# A nanobody against an ArsR-family regulator

The target was an ArsR-family DNA-binding transcriptional regulator from Actinomycetes.

Target sequence: MTTYPTDAWAALGDPRRREIVERLADRPQTVAELTGELPISQPAISQHLKVLRDSELVSFRPDGARRVYQLRPDGIAALRADLDRFWSSALANFKQLADAEAASPKEK

Starting nanobody, numbered sequentially along the chain: EVQLVESGGGLVQAGGSLRLSCVASGIKISLIMAAWYRQPPGNERDWVATIFLGEPYYADSVKGRFTVSRDNAKNTLYLQMNSLEPEDTATYYCWDFTYEIWGQGTLVTVSS

The two are predicted to dock like this:
Amino acid sequence: MTTYPTDAWAALGDPRRREIVERLADRPQTVAELTGELPISQPAISQHLKVLRDSELVSFRPDGARRVYQLRPDGIAALRADLDRFWSSALANFKQLADAEAASPKEK
Amino acid sequence: EVQLVESGGGLVQAGGSLRLSCVASGIKISLIMAAWYRQPPGNERDWVATIFLGEPYYADSVKGRFTVSRDNAKNTLYLQMNSLEPEDTATYYCWDFTYEIWGQGTLVTVSS
Repeated sequence: MTTYPTDAWAALGDPRRREIVERLADRPQTVAELTGELPISQPAISQHLKVLRDSELVSFRPDGARRVYQLRPDGIAALRADLDRFWSSALANFKQLADAEAASPKEK
Repeated sequence: EVQLVESGGGLVQAGGSLRLSCVASGIKISLIMAAWYRQPPGNERDWVATIFLGEPYYADSVKGRFTVSRDNAKNTLYLQMNSLEPEDTATYYCWDFTYEIWGQGTLVTVSS
């Protein structure tokens, strides 16, 4: 099963989704908790969480009337597998990926 | 407000060791991916080491000699550099994936 990595990396292209994933990497959280920590409106956070769920990077479980979101282990494993492939085949590919991410914000 | 600050560079003899630090302020260092790069004098910036969700990765030229690590309590990324060679002379930069920012750099000079 190799379809995760492309969708997951695309989902991480948005800086706001990266921020959400950072918070979930630290600990599981609800939408309300994320809204309290991030300069992102609650409707926008809900939309980003849907993209992250559709990319299989996050999941949630019920806690009473609330959903507690967390990183999905299968999605994380897929991202690691991509890095291992880049690493195993060519260092230039890994450097190119990291350099491409570093270069994108310099658009004027 | 948001910045990465490298320190620990300096002049060291070949065979020596240095530990570089990258302290983040205004943000937590990315738990997804953070890295060290270096720019030798007159050359392009080269990848050195990455920590991705807790797993370290290294360029072939530094493997076995350098170690990347993180101290989350201190919001700091480290690069332990052992068995330094003159070819390791460069300005070393840390980079954060989530905020796409670079530090100012810290100069390492390895003399023979």

Every structure and effect on binding here came from a prediction model, so each is a plausible guess and none a measurement.

## The loops around the target's Glu22

The first candidate carried Leu31→Lys in the binder's CDR1. The leucine had rested against the target's Ala25 and Asp26, with its backbone hydrogen-bonded to Glu22. The result was a large predicted loss against the starting design, which remained the baseline. The model could not place the variant reliably. Lysine would seem a natural neighbour for aspartate, so the starting contacts did not explain this.

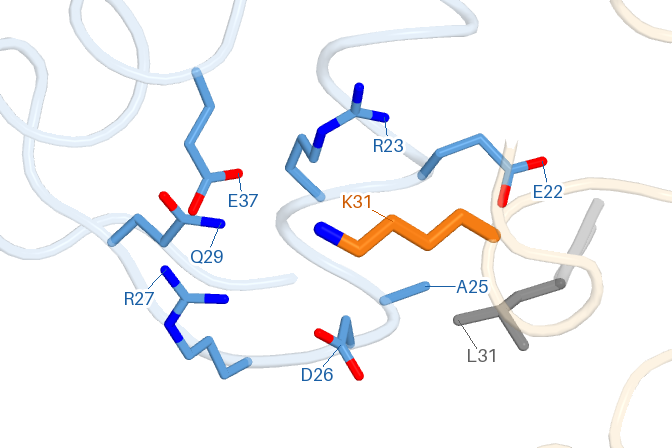
Leu31→Lys, overlaid on the earlier pose near Glu22, Ala25 and Asp26, with the old side chain gray, the new one orange and target residues blue. Throughout, dashed lines are the polar contacts of just the one model drawn; the text counts only contacts that most of the models share.

Next came Tyr57→Phe in CDR2 with Phe97→Leu in CDR3. The tyrosine had hydrogen-bonded to the target's Asp84 and touched Trp87, while the phenylalanine met Arg18 through both packing and a backbone hydrogen bond. This candidate scored below the baseline. Phe57, lacking a hydroxyl, touched only the target's Leu83, and Leu97 kept Arg18 while reaching Phe94. The binder's Thr98 and Tyr99 also lost hydrogen bonds to Arg18 and Glu19, so a loosened CDR3 may have contributed.

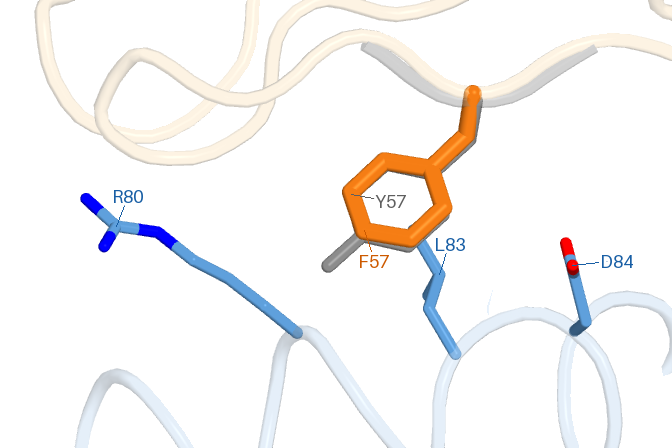
Tyr57→Phe near Arg80, Leu83 and Asp84, with the old binder overlaid on the new pose.

Ser30→Val, Thr98→Ser and Tyr99→Asn were then combined. The binder's Ser30 and Thr98 had both hydrogen-bonded to the target's Glu22, with Thr98 also holding Arg18, and Tyr99 had bonded to Glu19. The trio was predicted to weaken binding greatly, and no trustworthy complex emerged. Valine has no hydroxyl to offer a carboxylate, and the other replacements offered less packing surface, so any of them could have been costly.

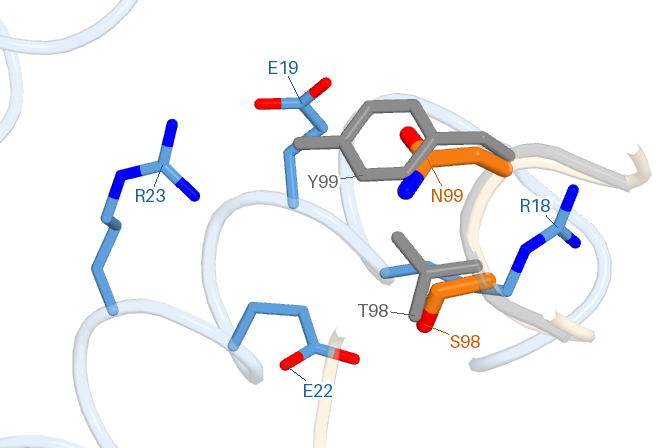
Thr98→Ser and Tyr99→Asn, overlaid on the earlier pose beside Arg18, Glu19 and Glu22.

## The surface around the target's Ile76 and Arg80

The fourth candidate brought Ile29→Leu and Met33→Tyr in CDR1, plus Leu53→Phe in CDR2. Ile29 had only grazed the target's Glu22, Met33 had no lasting partner, and Leu53 touched Ile76 while its backbone bonded to Arg80. Here there was a predicted gain, and all three mutations entered the baseline. Leu29 made no persistent contact, but Tyr33 met the target's Phe94, and Phe53 spanned Val21 and Ile76. The binder's Ile32, Phe52 and Tyr57 also picked up Arg18, Phe94 and Leu83, respectively. The new rings probably covered the nonpolar surface more fully, though neither was tested alone.

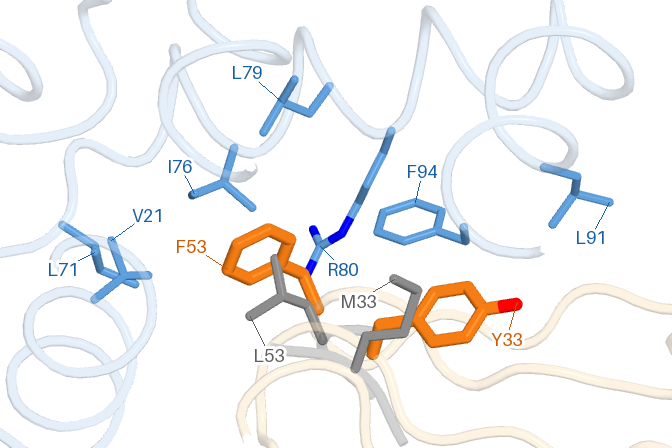
Leu53→Phe and Met33→Tyr, shown with Val21, Ile76, Arg80 and Phe94.

Phe53→Leu, Tyr57→Asn and Tyr58→Met followed, all in CDR2. Phe53 had bridged the target's Val21 and Ile76, Tyr57 now lay against Leu83 and Trp87, and Tyr58 just brushed Trp87. The candidate scored below the new baseline. Leu53 retained Ile76 but lost Val21 and the backbone bond to Arg80, Asn57 kept only Trp87, and Met58 found no stable partner. Reduced hydrophobic coverage was a likely cause.

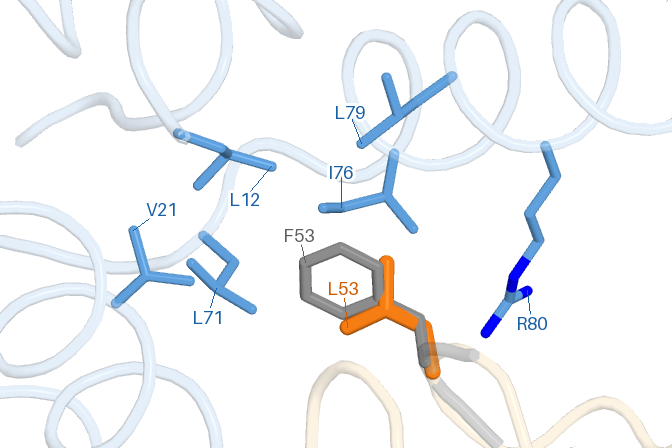
Phe53→Leu among Val21, Ile76, Leu79 and Arg80.

Another candidate paired Phe53→Leu with Thr98→Arg. Besides the ring lying on the target's Val21 and Ile76, this replaced a threonine nestled among Arg18, Glu19 and Glu22 and hydrogen-bonded to the last. A large predicted loss followed, with no dependable binding geometry. Arginine can pair with glutamates, but it may have been too long for this spot, and it brought positive charge near the target's Arg18 and Arg23.

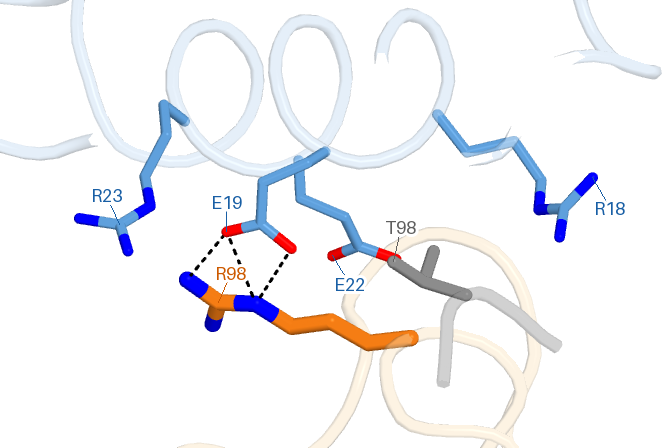
Thr98→Arg beside Arg18, Glu19, Glu22 and Arg23.

## CDR1 and the target's acidic edge

The seventh candidate combined Ser30→Asn, Leu31→His and Glu100→Leu. The first two binder positions had engaged the target's Glu22, with Leu31 also touching Ala25 and Asp26. Glu100, in CDR3, had formed a salt bridge with Arg18 while sitting near the like-charged Glu101. This set scored far below the baseline, and its placement was uncertain. Leucine would remove that repulsion but also the salt bridge, perhaps a poor trade alongside a disturbed CDR1.

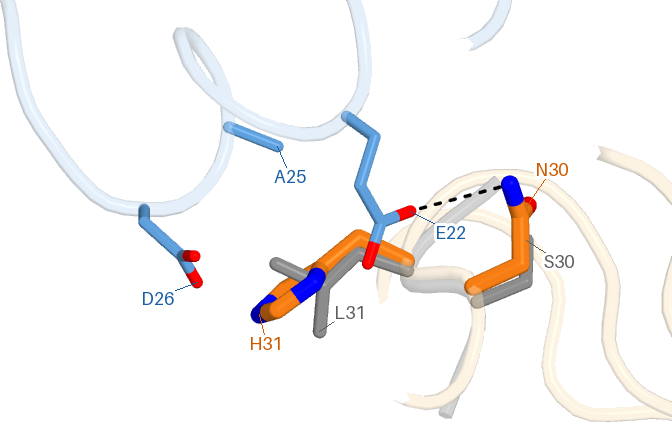
Leu31→His and Ser30→Asn next to Glu22, Ala25 and Asp26.

Leu31→Lys then returned, accompanied by Glu55→Leu in CDR2. Leu31 still lay against the target's Ala25 and Asp26, and Glu55 touched Arg80 without a salt bridge. The pair was predicted to strengthen binding and became the baseline. Lys31 preserved the Ala25 contact and the backbone bond to Glu22, and added a salt bridge to Asp26. Leu55 leaned on Arg80, whose long aliphatic stem can suit a nonpolar neighbour. Elsewhere, the binder's Ile32 reached Leu12 and Thr98 let go of Glu19. Since the same lysine had fared badly alone, any benefit from it apparently depended on Leu55 or the mutations adopted earlier.

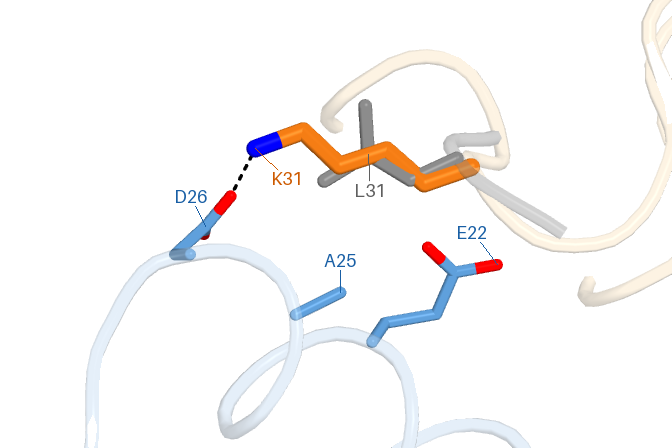
Leu31→Lys with Glu22, Ala25 and Asp26.

Ser30→Asn was next tried with Tyr58→Asp. The serine had been hydrogen-bonded to the target's Glu22, and the tyrosine had only skimmed Trp87. The prediction was for much weaker binding, with no well-defined complex. Asparagine can donate hydrogen bonds, but its longer reach may not have matched serine's. The new charge at binder position 58 could also have been responsible.

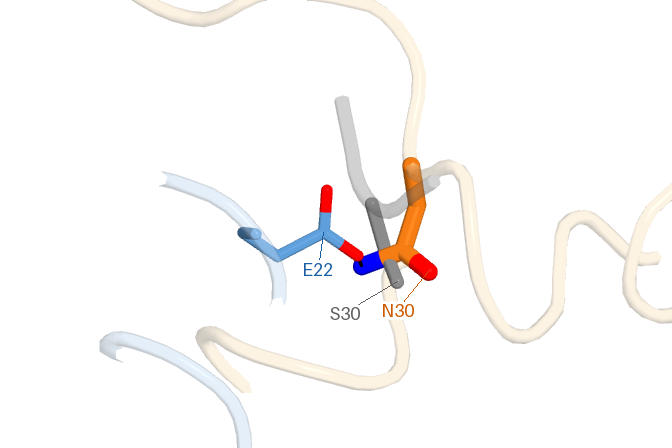
Ser30→Asn beside Glu22.

The tenth candidate carried Lys31→Gly and Tyr57→Phe. The lysine had touched the target's Ala25 and paired with Asp26, while the tyrosine contacted Leu83 and Trp87. It scored far below the baseline. Gly31 kept only the backbone bond to Glu22, and Phe57 kept only Leu83. The binder's Ile32 and Phe52 also came away from Leu12 and Phe94. Losing the salt bridge while making CDR1 more flexible was a plausible part of the cost.

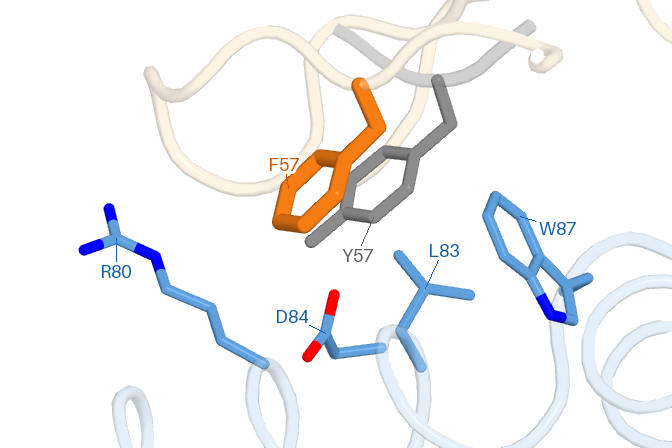
Tyr57→Phe near Arg80, Leu83, Asp84 and Trp87.

Lys31→Gly was also combined with Tyr99→Asn, replacing the partner of the target's Asp26 and a ring that rested on Glu19. This gave a large predicted loss, and the model settled on no convincing arrangement. Shortening side chains in both CDR1 and CDR3 probably left too little contact with the target's acidic helix.

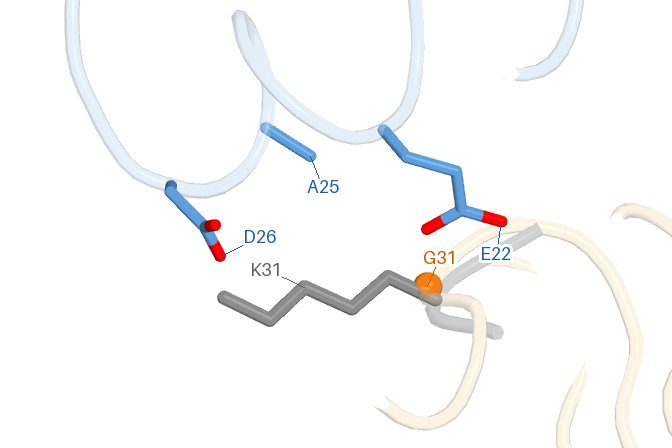
Lys31→Gly, overlaid on the earlier pose by Glu22, Ala25 and Asp26.

## The target's Arg18 helix and its nonpolar neighbours

Ser30→Gln and Phe53→Val came next. The serine had bonded to the target's Glu22, and the phenylalanine had covered Val21 and Ile76. Together they were predicted to weaken binding sharply, leaving the pose unresolved. Glutamine may have overshot the position of the serine hydroxyl, while valine was probably too short to span the hydrophobic patch.

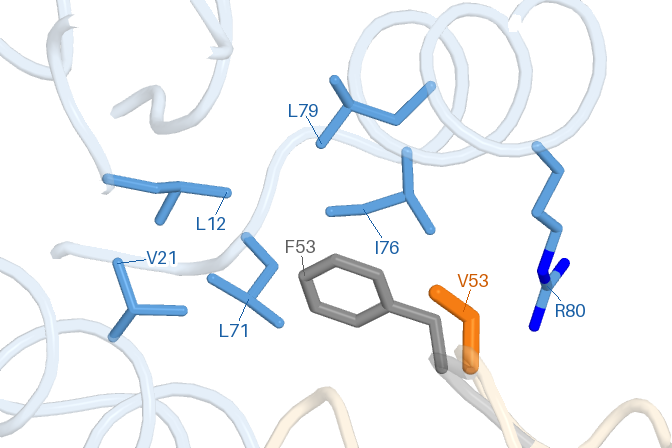
Phe53→Val, overlaid on the earlier pose near Val21, Ile76 and Arg80.

The thirteenth candidate introduced Ile32→Leu, Tyr57→Gln and Phe97→Gln. The binder's Ile32 had sat among the target's Leu12, Arg18, Val21 and Glu22. Tyr57 had touched Leu83 and Trp87, and Phe97 had met Arg18, Phe94 and Leu97. The predicted loss was large, and no credible complex formed. Polar amides were probably poor substitutes for rings on these mostly nonpolar surfaces.

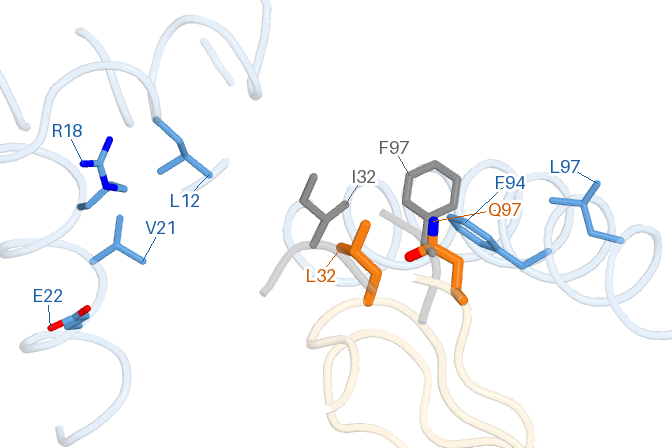
Phe97→Gln and Ile32→Leu among Leu12, Arg18, Val21, Phe94 and Leu97.

Gly54→Pro in CDR2 was paired with Thr98→Glu. The glycine had made only a glancing contact with the target's Arg80, whereas the threonine hydrogen-bonded to Glu22 and, through its backbone, Arg18. This candidate fell far below the baseline and could not be positioned with confidence. Glutamate would face repulsion from the target's Glu19 and Glu22, and proline may have distorted the CDR2 turn.

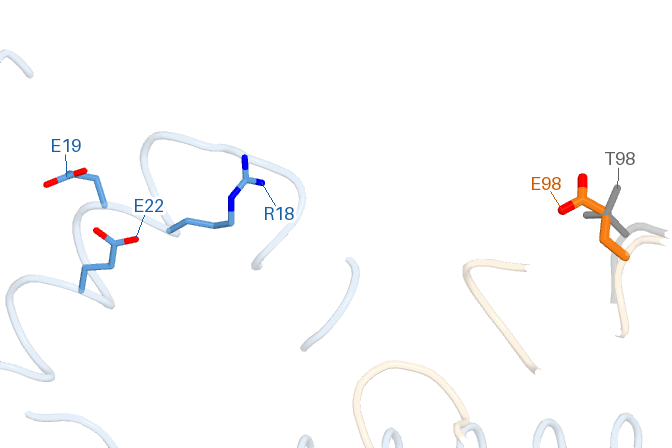
Thr98→Glu next to Arg18, Glu19 and Glu22.

## The hydrophobic patch at the target's Trp9

Phe52→Val, Leu55→Glu and Thr98→Trp were tested together. Phe52, in CDR2, had contacted the target's Trp9, Leu79, Arg80, Leu83 and Phe94. Leu55 had leaned on Arg80, and Thr98 had held Arg18 and Glu22. Binding was predicted to weaken greatly, and the pose was unreliable. A bulky indole in threonine's compact site was one suspect, and undoing Leu55 was another. The valine's own effect could not be separated out.

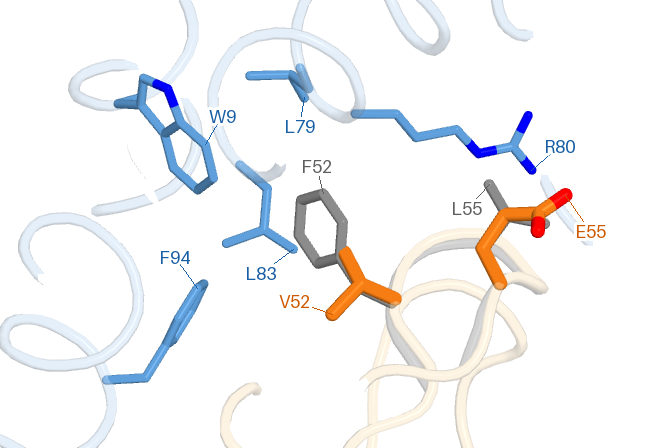
Phe52→Val and Leu55→Glu, overlaid on the earlier pose with Trp9, Leu79, Arg80, Leu83 and Phe94.

The sixteenth candidate changed only Phe52→Ala, removing that same ring from among the target's Trp9, Leu79, Arg80, Leu83 and Phe94. It scored above the baseline and replaced it. Ala52 merely brushed Arg80 and Leu83, but the binder's Ile32 and Phe97 now both reached Trp9, although Phe97 gave up the target's Leu97. For all its contacts, the large ring may have kept neighbouring side chains from settling against the target.

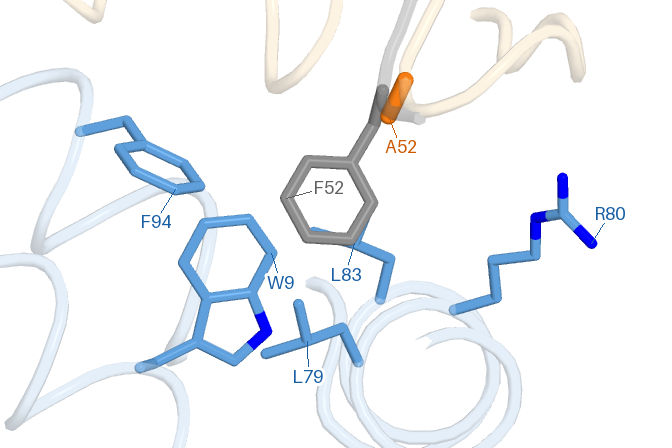
Phe52→Ala near Trp9, Leu79, Arg80, Leu83 and Phe94.

Ile32→Leu and Phe53→Leu followed. Ile32 now touched the target's Trp9, Arg18, Val21 and Glu22, while Phe53 covered Val21, Ile76 and Leu79. The outcome was a large predicted loss. Leu32 traded Trp9 and Val21 for Leu12, and Leu53 left Val21 and Ile76 for Trp9, Arg80 and Leu83. The binder's Phe97 lost Trp9 and Leu12, and Lys31 lost Ala25. These conservative swaps seemed to rearrange the core, with neither leucine covering Val21.

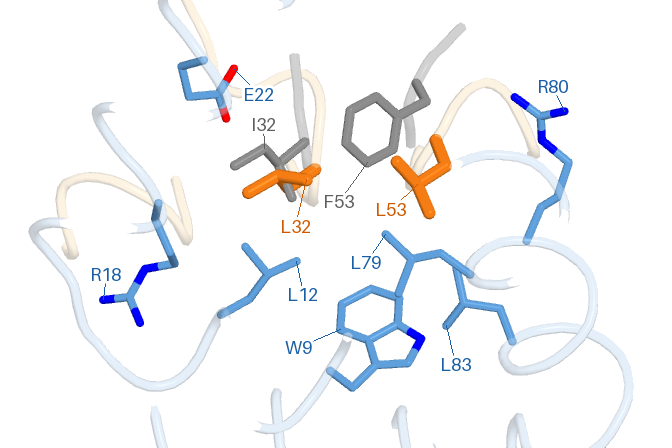
Ile32→Leu and Phe53→Leu with Trp9, Leu12, Arg18, Leu79 and Leu83.

Tyr33→Leu was then joined by Thr98→Arg. The tyrosine had touched the target's Phe94, and the threonine had hydrogen-bonded to Arg18 and Glu22. This candidate scored far below the baseline. Leu33 kept Phe94, and Arg98 formed a salt bridge with Glu19, but it lost both hydrogen bonds and approached the target's positive Arg23. The binder's Phe53, Phe97 and Tyr99 also lost Val21, Trp9 and Glu19, respectively. The new salt bridge apparently could not offset the disruption.

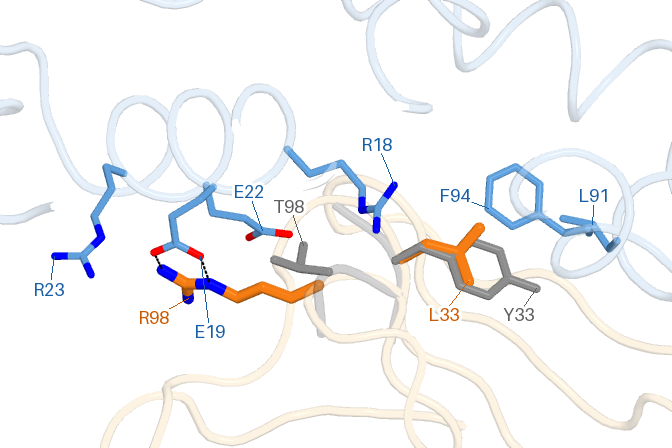
Thr98→Arg and Tyr33→Leu with Arg18, Glu19, Glu22, Arg23 and Phe94.

## The whole interface

The best design was the sixteenth candidate, carrying Ile29→Leu, Leu31→Lys, Met33→Tyr, Phe52→Ala, Leu53→Phe and Glu55→Leu. It scored far above the start, with a confidently predicted interface.

Final sequence: EVQLVESGGGLVQAGGSLRLSCVASGIKLSKIYAAWYRQPPGNERDWVATIAFGLPYYADSVKGRFTVSRDNAKNTLYLQMNSLEPEDTATYYCWDFTYEIWGQGTLVTVSS

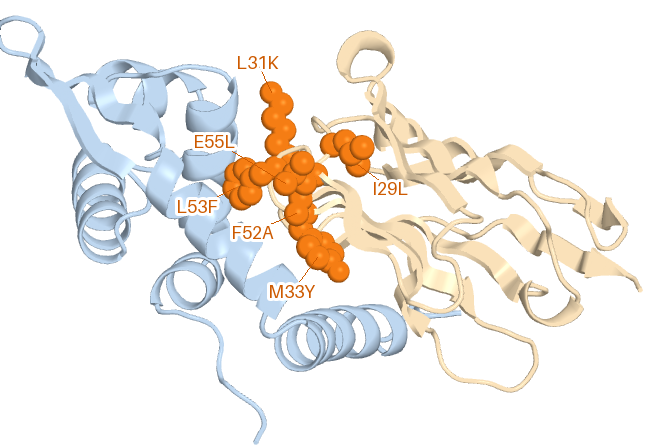
The final complex, with the target pale blue, the binder pale orange and side chains that differ from the start as orange spheres.

On the target's charged helix, the predictions favored small hydroxyl side chains at binder positions 30 and 98, both bonded to Glu22. Every candidate replacing either was a large predicted loss, though each carried other mutations too. Around them, the binder's Tyr99 met Glu19, Glu100 paired with Arg18, and Lys28 and Lys31 paired with Asp26, although Lys31 was favored only in combination.

On the nonpolar surface, the predictions favored Ile32 and Phe97 against the target's Trp9, Phe53 across Val21, Ile76 and Leu79, and Tyr33 against Phe94, with Leu55 on Arg80 and Tyr57 on Leu83. The binder's framework residues Trp47, Trp95 and Trp102 extended the contact along the helix bearing Leu91, Ala98 and Ala102. At binder position 52, alanine was preferred to phenylalanine, the only predicted gain traced to a single mutation.

The predictions argued for avoiding bulk or charge at binder position 98, longer or nonpolar side chains at 30, glycine at 31, and smaller or more polar replacements for the rings at 53, 57, 97 and 99. Overall, they favored short hydrogen-bond donors at the target's Glu22 and a hydrophobic core with room to settle.